# Tuning a minibinder against the UPF0235 protein AB198_00365

The starting design was a 74-residue minibinder, and its target was the UPF0235 protein AB198_00365 from the Patescibacteria group. All structures and outcomes here were computed, not measured.

Target sequence: MRIVVKVKPSSKKEGVERLTQSTLDLGLSKEMDVYKVLVKEPPVDGKVNRAVVKALSEYFEVSPSLITLIKGETSKNKVFEILK

Starting binder: GPSISQYFVLEAPQSEEEYKEQLEEAIEDLRKLNAVEENFKEIERIFKKFYELVKKEGIKNLVVLVELPVELNN

In the starting model, the binder's first strand lay against the target's strands, with binder Val9 making backbone hydrogen bonds to target Lys6 and Asn77. The first helix brought Glu25 and Asp29 to the target loop carrying Ser75 and Lys76. The second helix, the loop after it and the second strand met another target loop, a greasy stretch containing Leu24, Leu26 and Leu28.

Each variant was compared with the best design up to that point, called the reference. All mutations were in the binder.

## 1. Phe40Leu and Val63Glu

Phe40, in the second helix, had no steady target contact, while Val63, in the second strand, rested against target Gln21 and Val34. The short version for this pair: better predicted binding, and the variant became the reference.

Glu63 touched target Leu19 and formed a salt bridge with Lys36. The binder also shifted, bringing its Leu65 onto target Val4 and Val34 while giving up some first-strand hydrogen bonds. Neither mutation could be credited alone.

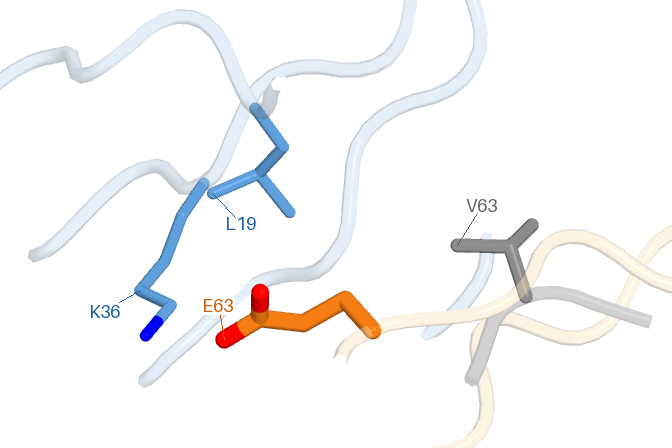
Val63Glu near target Leu19 and Lys36, with the old binder laid onto the new pose (old side chain gray, new one orange, target residues blue). These views use one predicted model apiece and draw its polar contacts as dashes; only those that persist from model to model count as bonds in the text.

## 2. Asp29His and Glu63Phe

Asp29 hydrogen-bonded to target Ser75, and Glu63 met target Leu19 and Lys36. Predicted target engagement was reduced relative to the reference, so neither mutation was kept.

His29 still touched Ser75 but lost the hydrogen bond. Phe63 spread across target Leu19, Thr20, Gln21 and Val34 and gained backbone hydrogen bonds, at the cost of the salt bridge. The lost polar side-chain contacts may have outweighed these gains.

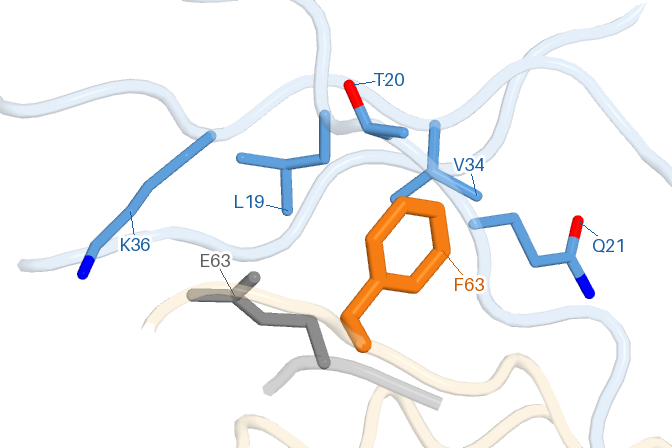
Glu63Phe beside target Leu19, Thr20, Gln21, Val34 and Lys36.

## 3. Glu25Asp and Asp29Glu

These mutations shortened the acid paired with target Lys76 and lengthened the one bonded to target Ser75. With both in place, the binder was predicted to bind less readily, and the reference stood.

Asp25 kept the salt bridge but no longer lay against Lys76, while Glu29 retained the hydrogen bond. With charge unchanged, the reach of one or both side chains probably mattered.

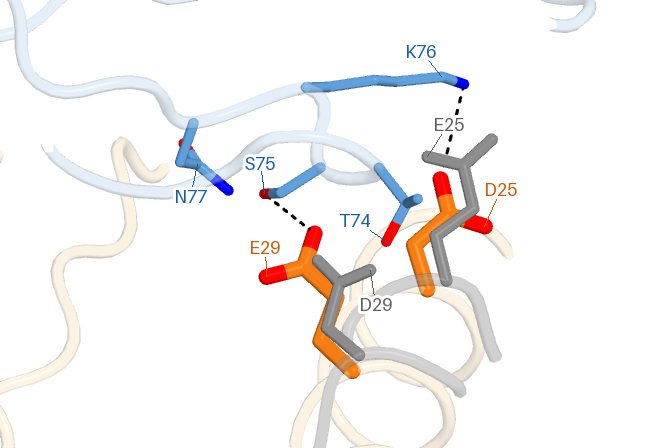
Glu25Asp and Asp29Glu facing target Thr74, Ser75, Lys76 and Asn77.

## 4. Phe47Tyr and Leu62Glu

Phe47, in the second helix, made no lasting target contact, and Leu62, in the following loop, only grazed target Ser22. Together the mutations seemed to enhance affinity in the model, and both were carried forward.

Glu62 hydrogen-bonded to Ser22, whose hydroxyl plausibly suited a carboxylate better than a leucine. Binder Phe50 and Ile59 also settled against target Leu26 and Leu24, respectively. Tyr47 stayed off the target, though it may have contributed indirectly.

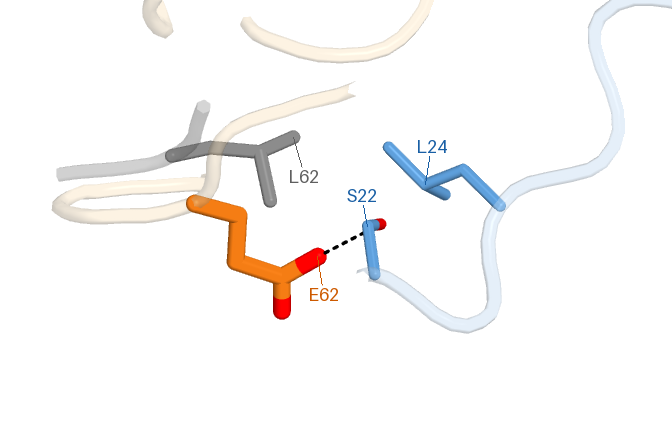
Leu62Glu next to target Ser22 and Leu24.

## 5. Glu25Trp and Asp29Ala

The first-helix acids that held target Lys76 and Ser75 gave way to a bulky ring system and a methyl group. Upon these mutations, the complex was predicted to form far less readily, and the variant was dropped.

The binder could not be placed reliably, so its new contacts were unknown. Neither replacement carries a carboxylate, which suggests that the helix lost its polar hold on this loop.

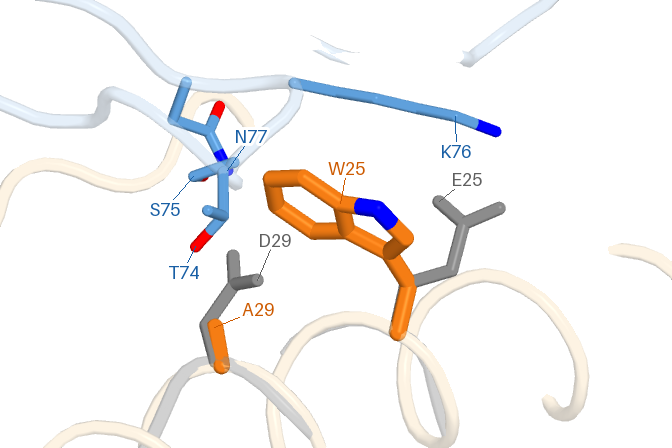
Glu25Trp and Asp29Ala near target Ser75 and Lys76, with the variant laid onto the earlier design's pose.

## 6. Glu25Phe

This time Glu25, the salt-bridge partner of target Lys76, changed alone. In short, predicted binding was worse, and glutamate stayed.

Phe25 still leaned on Lys76, but a neutral ring cannot form a salt bridge. Contact with the lysine was apparently a poor substitute for pairing with its charge.

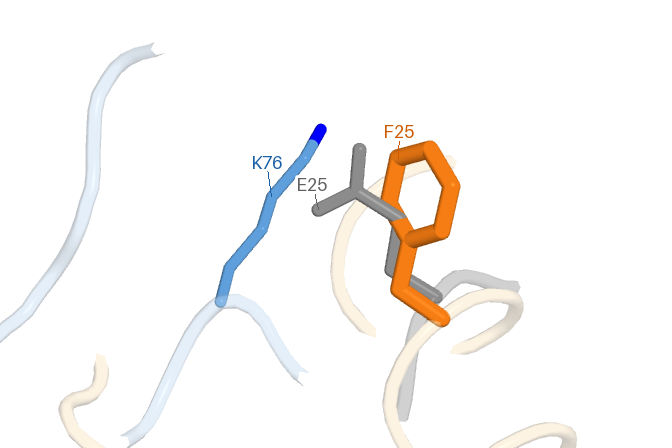
Glu25Phe alongside target Lys76.

## 7. Glu63Val

In the current reference, Glu63 touched target Leu19 but no longer bridged to Lys36. Restoring the original valine improved predicted engagement, making this variant the reference.

Val63 nestled against target Leu19 and Gln21, and its backbone hydrogen-bonded to those of Thr20 and Ser22. Valine favors an extended strand, which may have helped this pairing. The result also hinted that the gain in variant 1 owed something to Phe40Leu, although the surroundings had since changed.

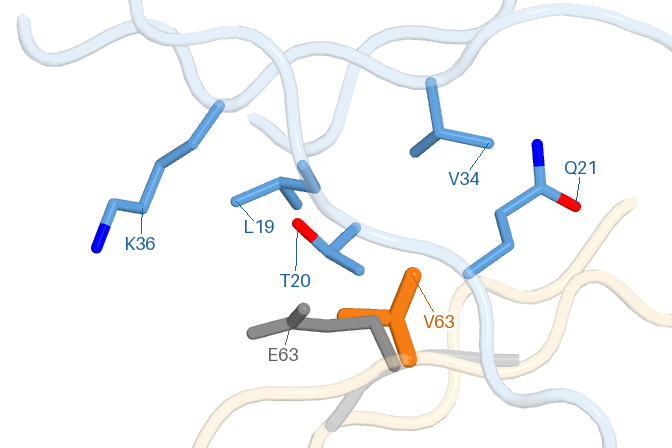
Glu63Val among target Leu19, Thr20, Gln21, Val34 and Lys36.

## 8. Gln14Leu and Glu25Asp

Gln14 sat in a loop with no regular target partner, and Glu25 paired with target Lys76. The mutated binder was predicted to bind about as before, so the reference was retained.

Leu14 remained uninvolved, while Asp25 kept both the packing and the salt bridge. Either acid seemed acceptable here, pointing to Asp29Glu as the likelier problem in variant 3.

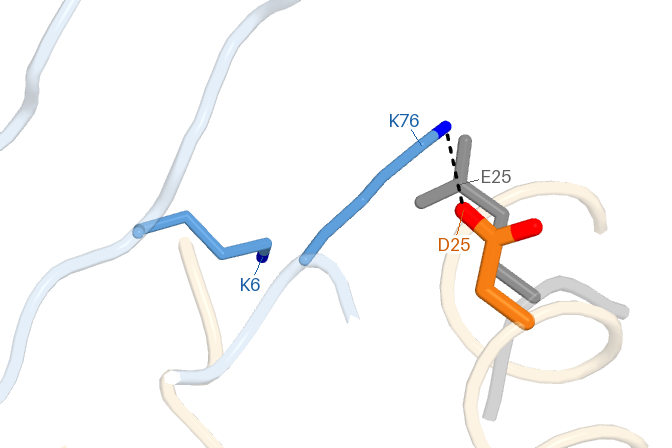
Glu25Asp with target Lys6 and Lys76.

## 9. Leu65Tyr and Glu67Lys

On the second strand, Leu65 covered target Val4, Met32 and Val34, while Glu67 just brushed target Leu28. The mutations seemed to leave computed affinity intact and were not adopted.

Tyr65 covered the same hydrophobic patch and added hydrogen bonds to target Ser29 and the backbone of Glu31 and Met32. Lys67 found no steady partner. The patch apparently had room for a ring, but the extra contacts brought the pair no net gain.

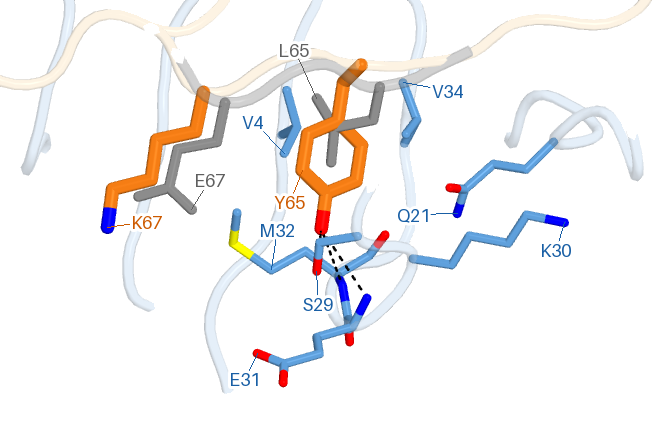
Leu65Tyr and Glu67Lys near target Val4, Ser29, Glu31, Met32 and Val34.

## 10. Tyr7Phe and Glu62Tyr

Tyr7, on the first strand, lay against target Met32, Lys71 and Val79, and Glu62 bonded to target Ser22. After both were replaced, the complex was expected to form less readily, and the reference held.

Phe7 preserved the tyrosine's contacts. Tyr62 touched target Ser22 and Leu24 but lost the hydrogen bond, making it the more plausible cause, though this pair could not settle the question.

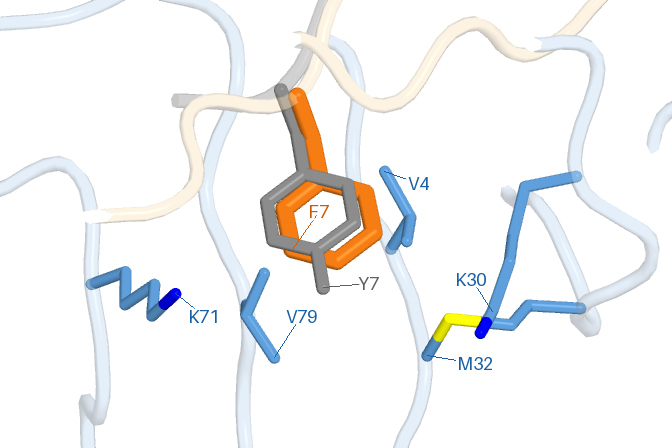
Tyr7Phe amid target Val4, Lys30, Met32, Lys71 and Val79.

## 11. Glu57Phe

Glu57, in the second helix, had touched target Leu24 at the start but had no stable contact in the reference. The prediction in brief: likely no change in binding, so the mutation was left behind.

Phe57 did not engage the target either, which probably explains why the added hydrophobic surface made no difference.

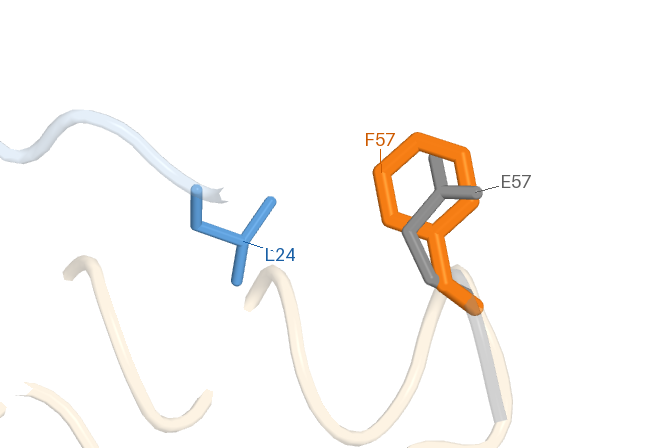
Glu57Phe and target Leu24.

## 12. Val9Tyr and Lys32Met

Besides its backbone hydrogen bonds, Val9 fitted against target Lys6 and Val34. Lys32, in the first helix, bonded to the backbone of target Thr74. Modelled engagement fell far below that of the reference, and the variant was discarded.

No trustworthy pose emerged. Tyrosine may have crowded the strand pairing, and methionine lacks lysine's hydrogen-bonding amine, but their effects could not be separated here.

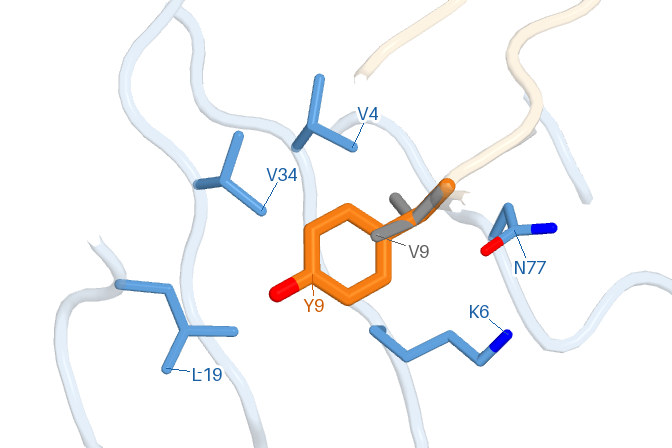
Val9Tyr with target Val4, Lys6, Leu19, Val34 and Asn77.

## 13. Lys32Leu and Glu67Arg

Lys32, the partner of target Thr74, changed again, now alongside Glu67, which skimmed target Leu28. This binder was expected to bind much as before, and the reference stayed.

Leu32 scarcely reached Thr74, and Arg67 only grazed target Ser29 and Glu31. The lysine's hydrogen bond therefore looked dispensable, shifting suspicion in variant 12 toward Val9Tyr.

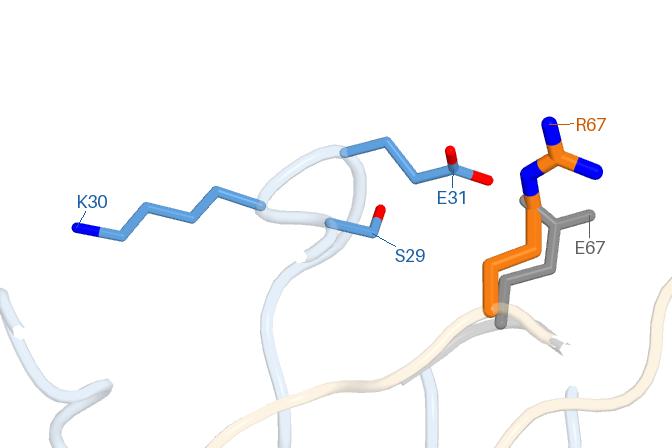
Glu67Arg beside target Ser29, Lys30 and Glu31.

## 14. Ile59Val and Val64Arg

Loop residue Ile59 rested on target Leu24, and second-strand Val64 on target Leu26. The pair appeared to diminish predicted affinity sharply and was not kept.

The shorter Val59 lost its contact, and binder Phe50 and Leu53 also came away from Leu24. Arg64 hydrogen-bonded to target Ser22 but placed a charged side chain against Leu24 and Leu26. Disruption of this hydrophobic cluster was the likely cost.

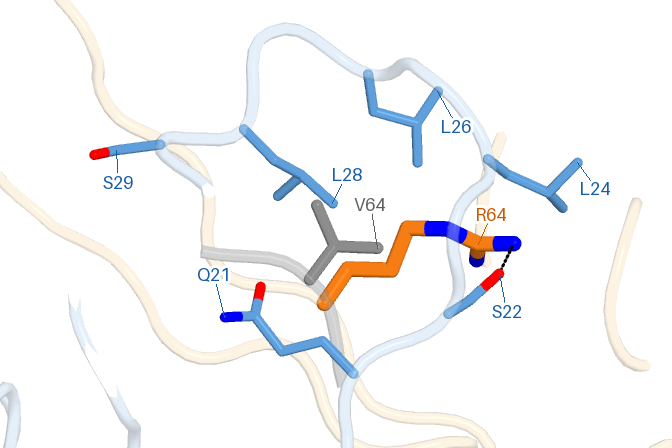
Val64Arg near target Ser22, Leu24, Leu26 and Leu28.

## 15. Tyr7Glu and Ile46Trp

Tyr7 contacted target Met32, Lys71 and Val79, while second-helix Ile46 had no persistent contact in the reference. Upon mutation, the complex was predicted to form about as readily, leaving the reference in place.

Glu7 formed a salt bridge with Lys71, and Trp46 reached target Leu26 and Leu28. However, binder Phe50 lost its hold on target Leu24 and Leu26, so gains and losses may have cancelled.

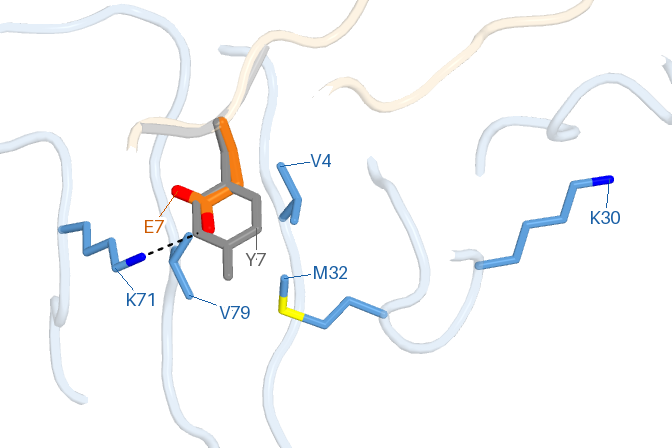
Tyr7Glu among target Val4, Lys30, Met32, Lys71 and Val79.

## 16. Glu62Tyr

Glu62, hydrogen-bonded to target Ser22, was now replaced alone. The short version: weaker predicted binding, and glutamate remained.

As in variant 10, Tyr62 lay against target Ser22 and Leu24 without the hydrogen bond, and binder Ile59 lost contact with Leu24. The ring may have both removed a useful polar contact and displaced a neighbor.

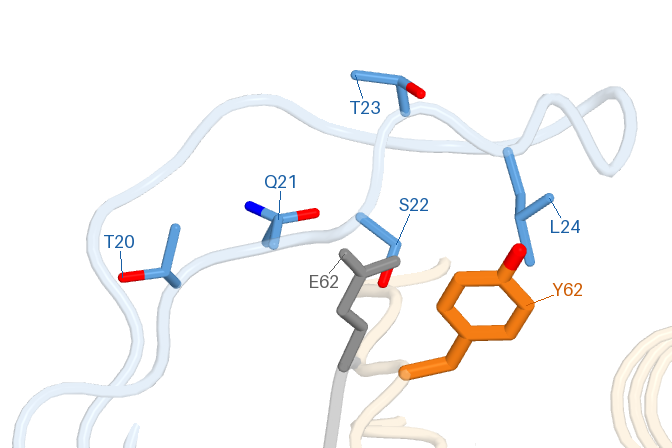
Glu62Tyr along the target loop from Thr20 to Leu24.

## 17. Asn34Gly and Val63Tyr

Loop residue Asn34 had no steady target contact. Val63 touched target Leu19 and Gln21 and paired with the backbone of Thr20 and Ser22. Computed engagement was lower than for the reference, so both mutations were set aside.

Tyr63 kept that pairing and added hydrogen bonds to target Gln21 and the Met32 backbone, while Gly34 stayed clear. The contacts did not explain the decline.

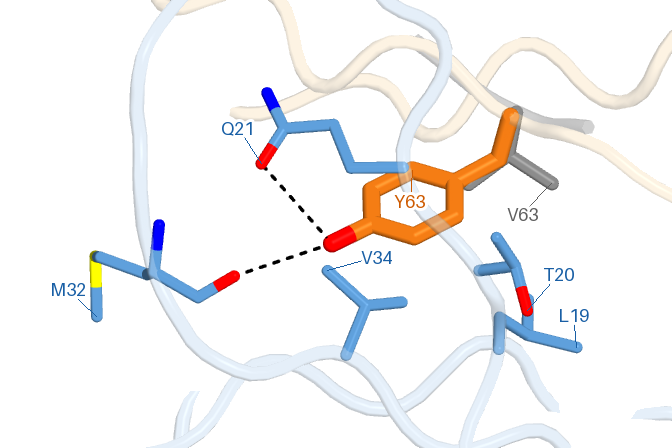
Val63Tyr beside target Leu19, Thr20, Gln21, Met32 and Val34.

## 18. Phe8Leu and Asp29Asn

First-strand Phe8 made only glancing contact with target Asn77, and Asp29 bonded to target Ser75. Carrying both mutations, the binder was predicted to bind far less readily and was rejected.

Leu8 brushed Asn77 as before, but Asn29 lost steady contact despite being similar in size to aspartate. That suggested a role for the carboxylate, although Phe8Leu might also have disturbed the binder's own fold.

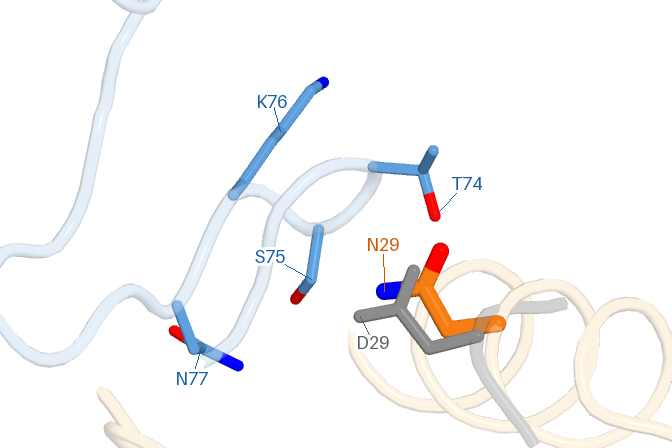
Asp29Asn facing target Thr74, Ser75, Lys76 and Asn77.

## What this target wants from a binder

The best design was variant 7, which differed from the start by Phe40Leu, Phe47Tyr and Leu62Glu. Its predicted binding was far better than the starting design's, and its interface was modelled with confidence. Of the changed residues, only Glu62 steadily touched the target.

Final binder: GPSISQYFVLEAPQSEEEYKEQLEEAIEDLRKLNAVEENLKEIERIYKKFYELVKKEGIKNEVVLVELPVELNN

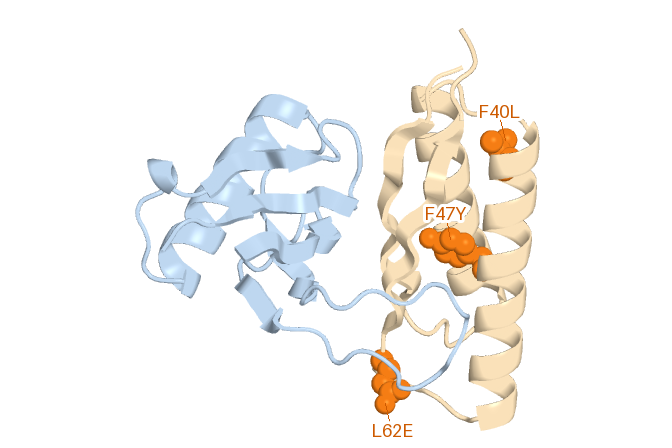
The final complex, with the target pale blue, the binder pale orange and side chains that differ from the start as orange spheres.

The predictions favored acids facing the target's polar loop residues: glutamate or aspartate at binder position 25 for Lys76, aspartate at 29 for Ser75, and glutamate at 62 for Ser22. Every variant that replaced Asp29 fared worse, although each carried a second mutation.

They also favored compact valines at binder positions 9 and 63, where the backbone bonded to the target. Hydrophobic side chains carried much of the rest, with binder Phe50, Leu53, Ile59, Val64 and Val66 around target Leu24, Leu26 and Leu28, and binder Leu65 over target Val4, Met32 and Val34. Binder positions 7, 32, 57, 65 and 67 tolerated some change without benefit.

The models argued against aromatic rings in place of the acids and, less certainly, against bulky residues at 9 or 63 and a charged or shortened side chain facing the target's leucines. Extra contacts alone were a poor guide to better predicted binding.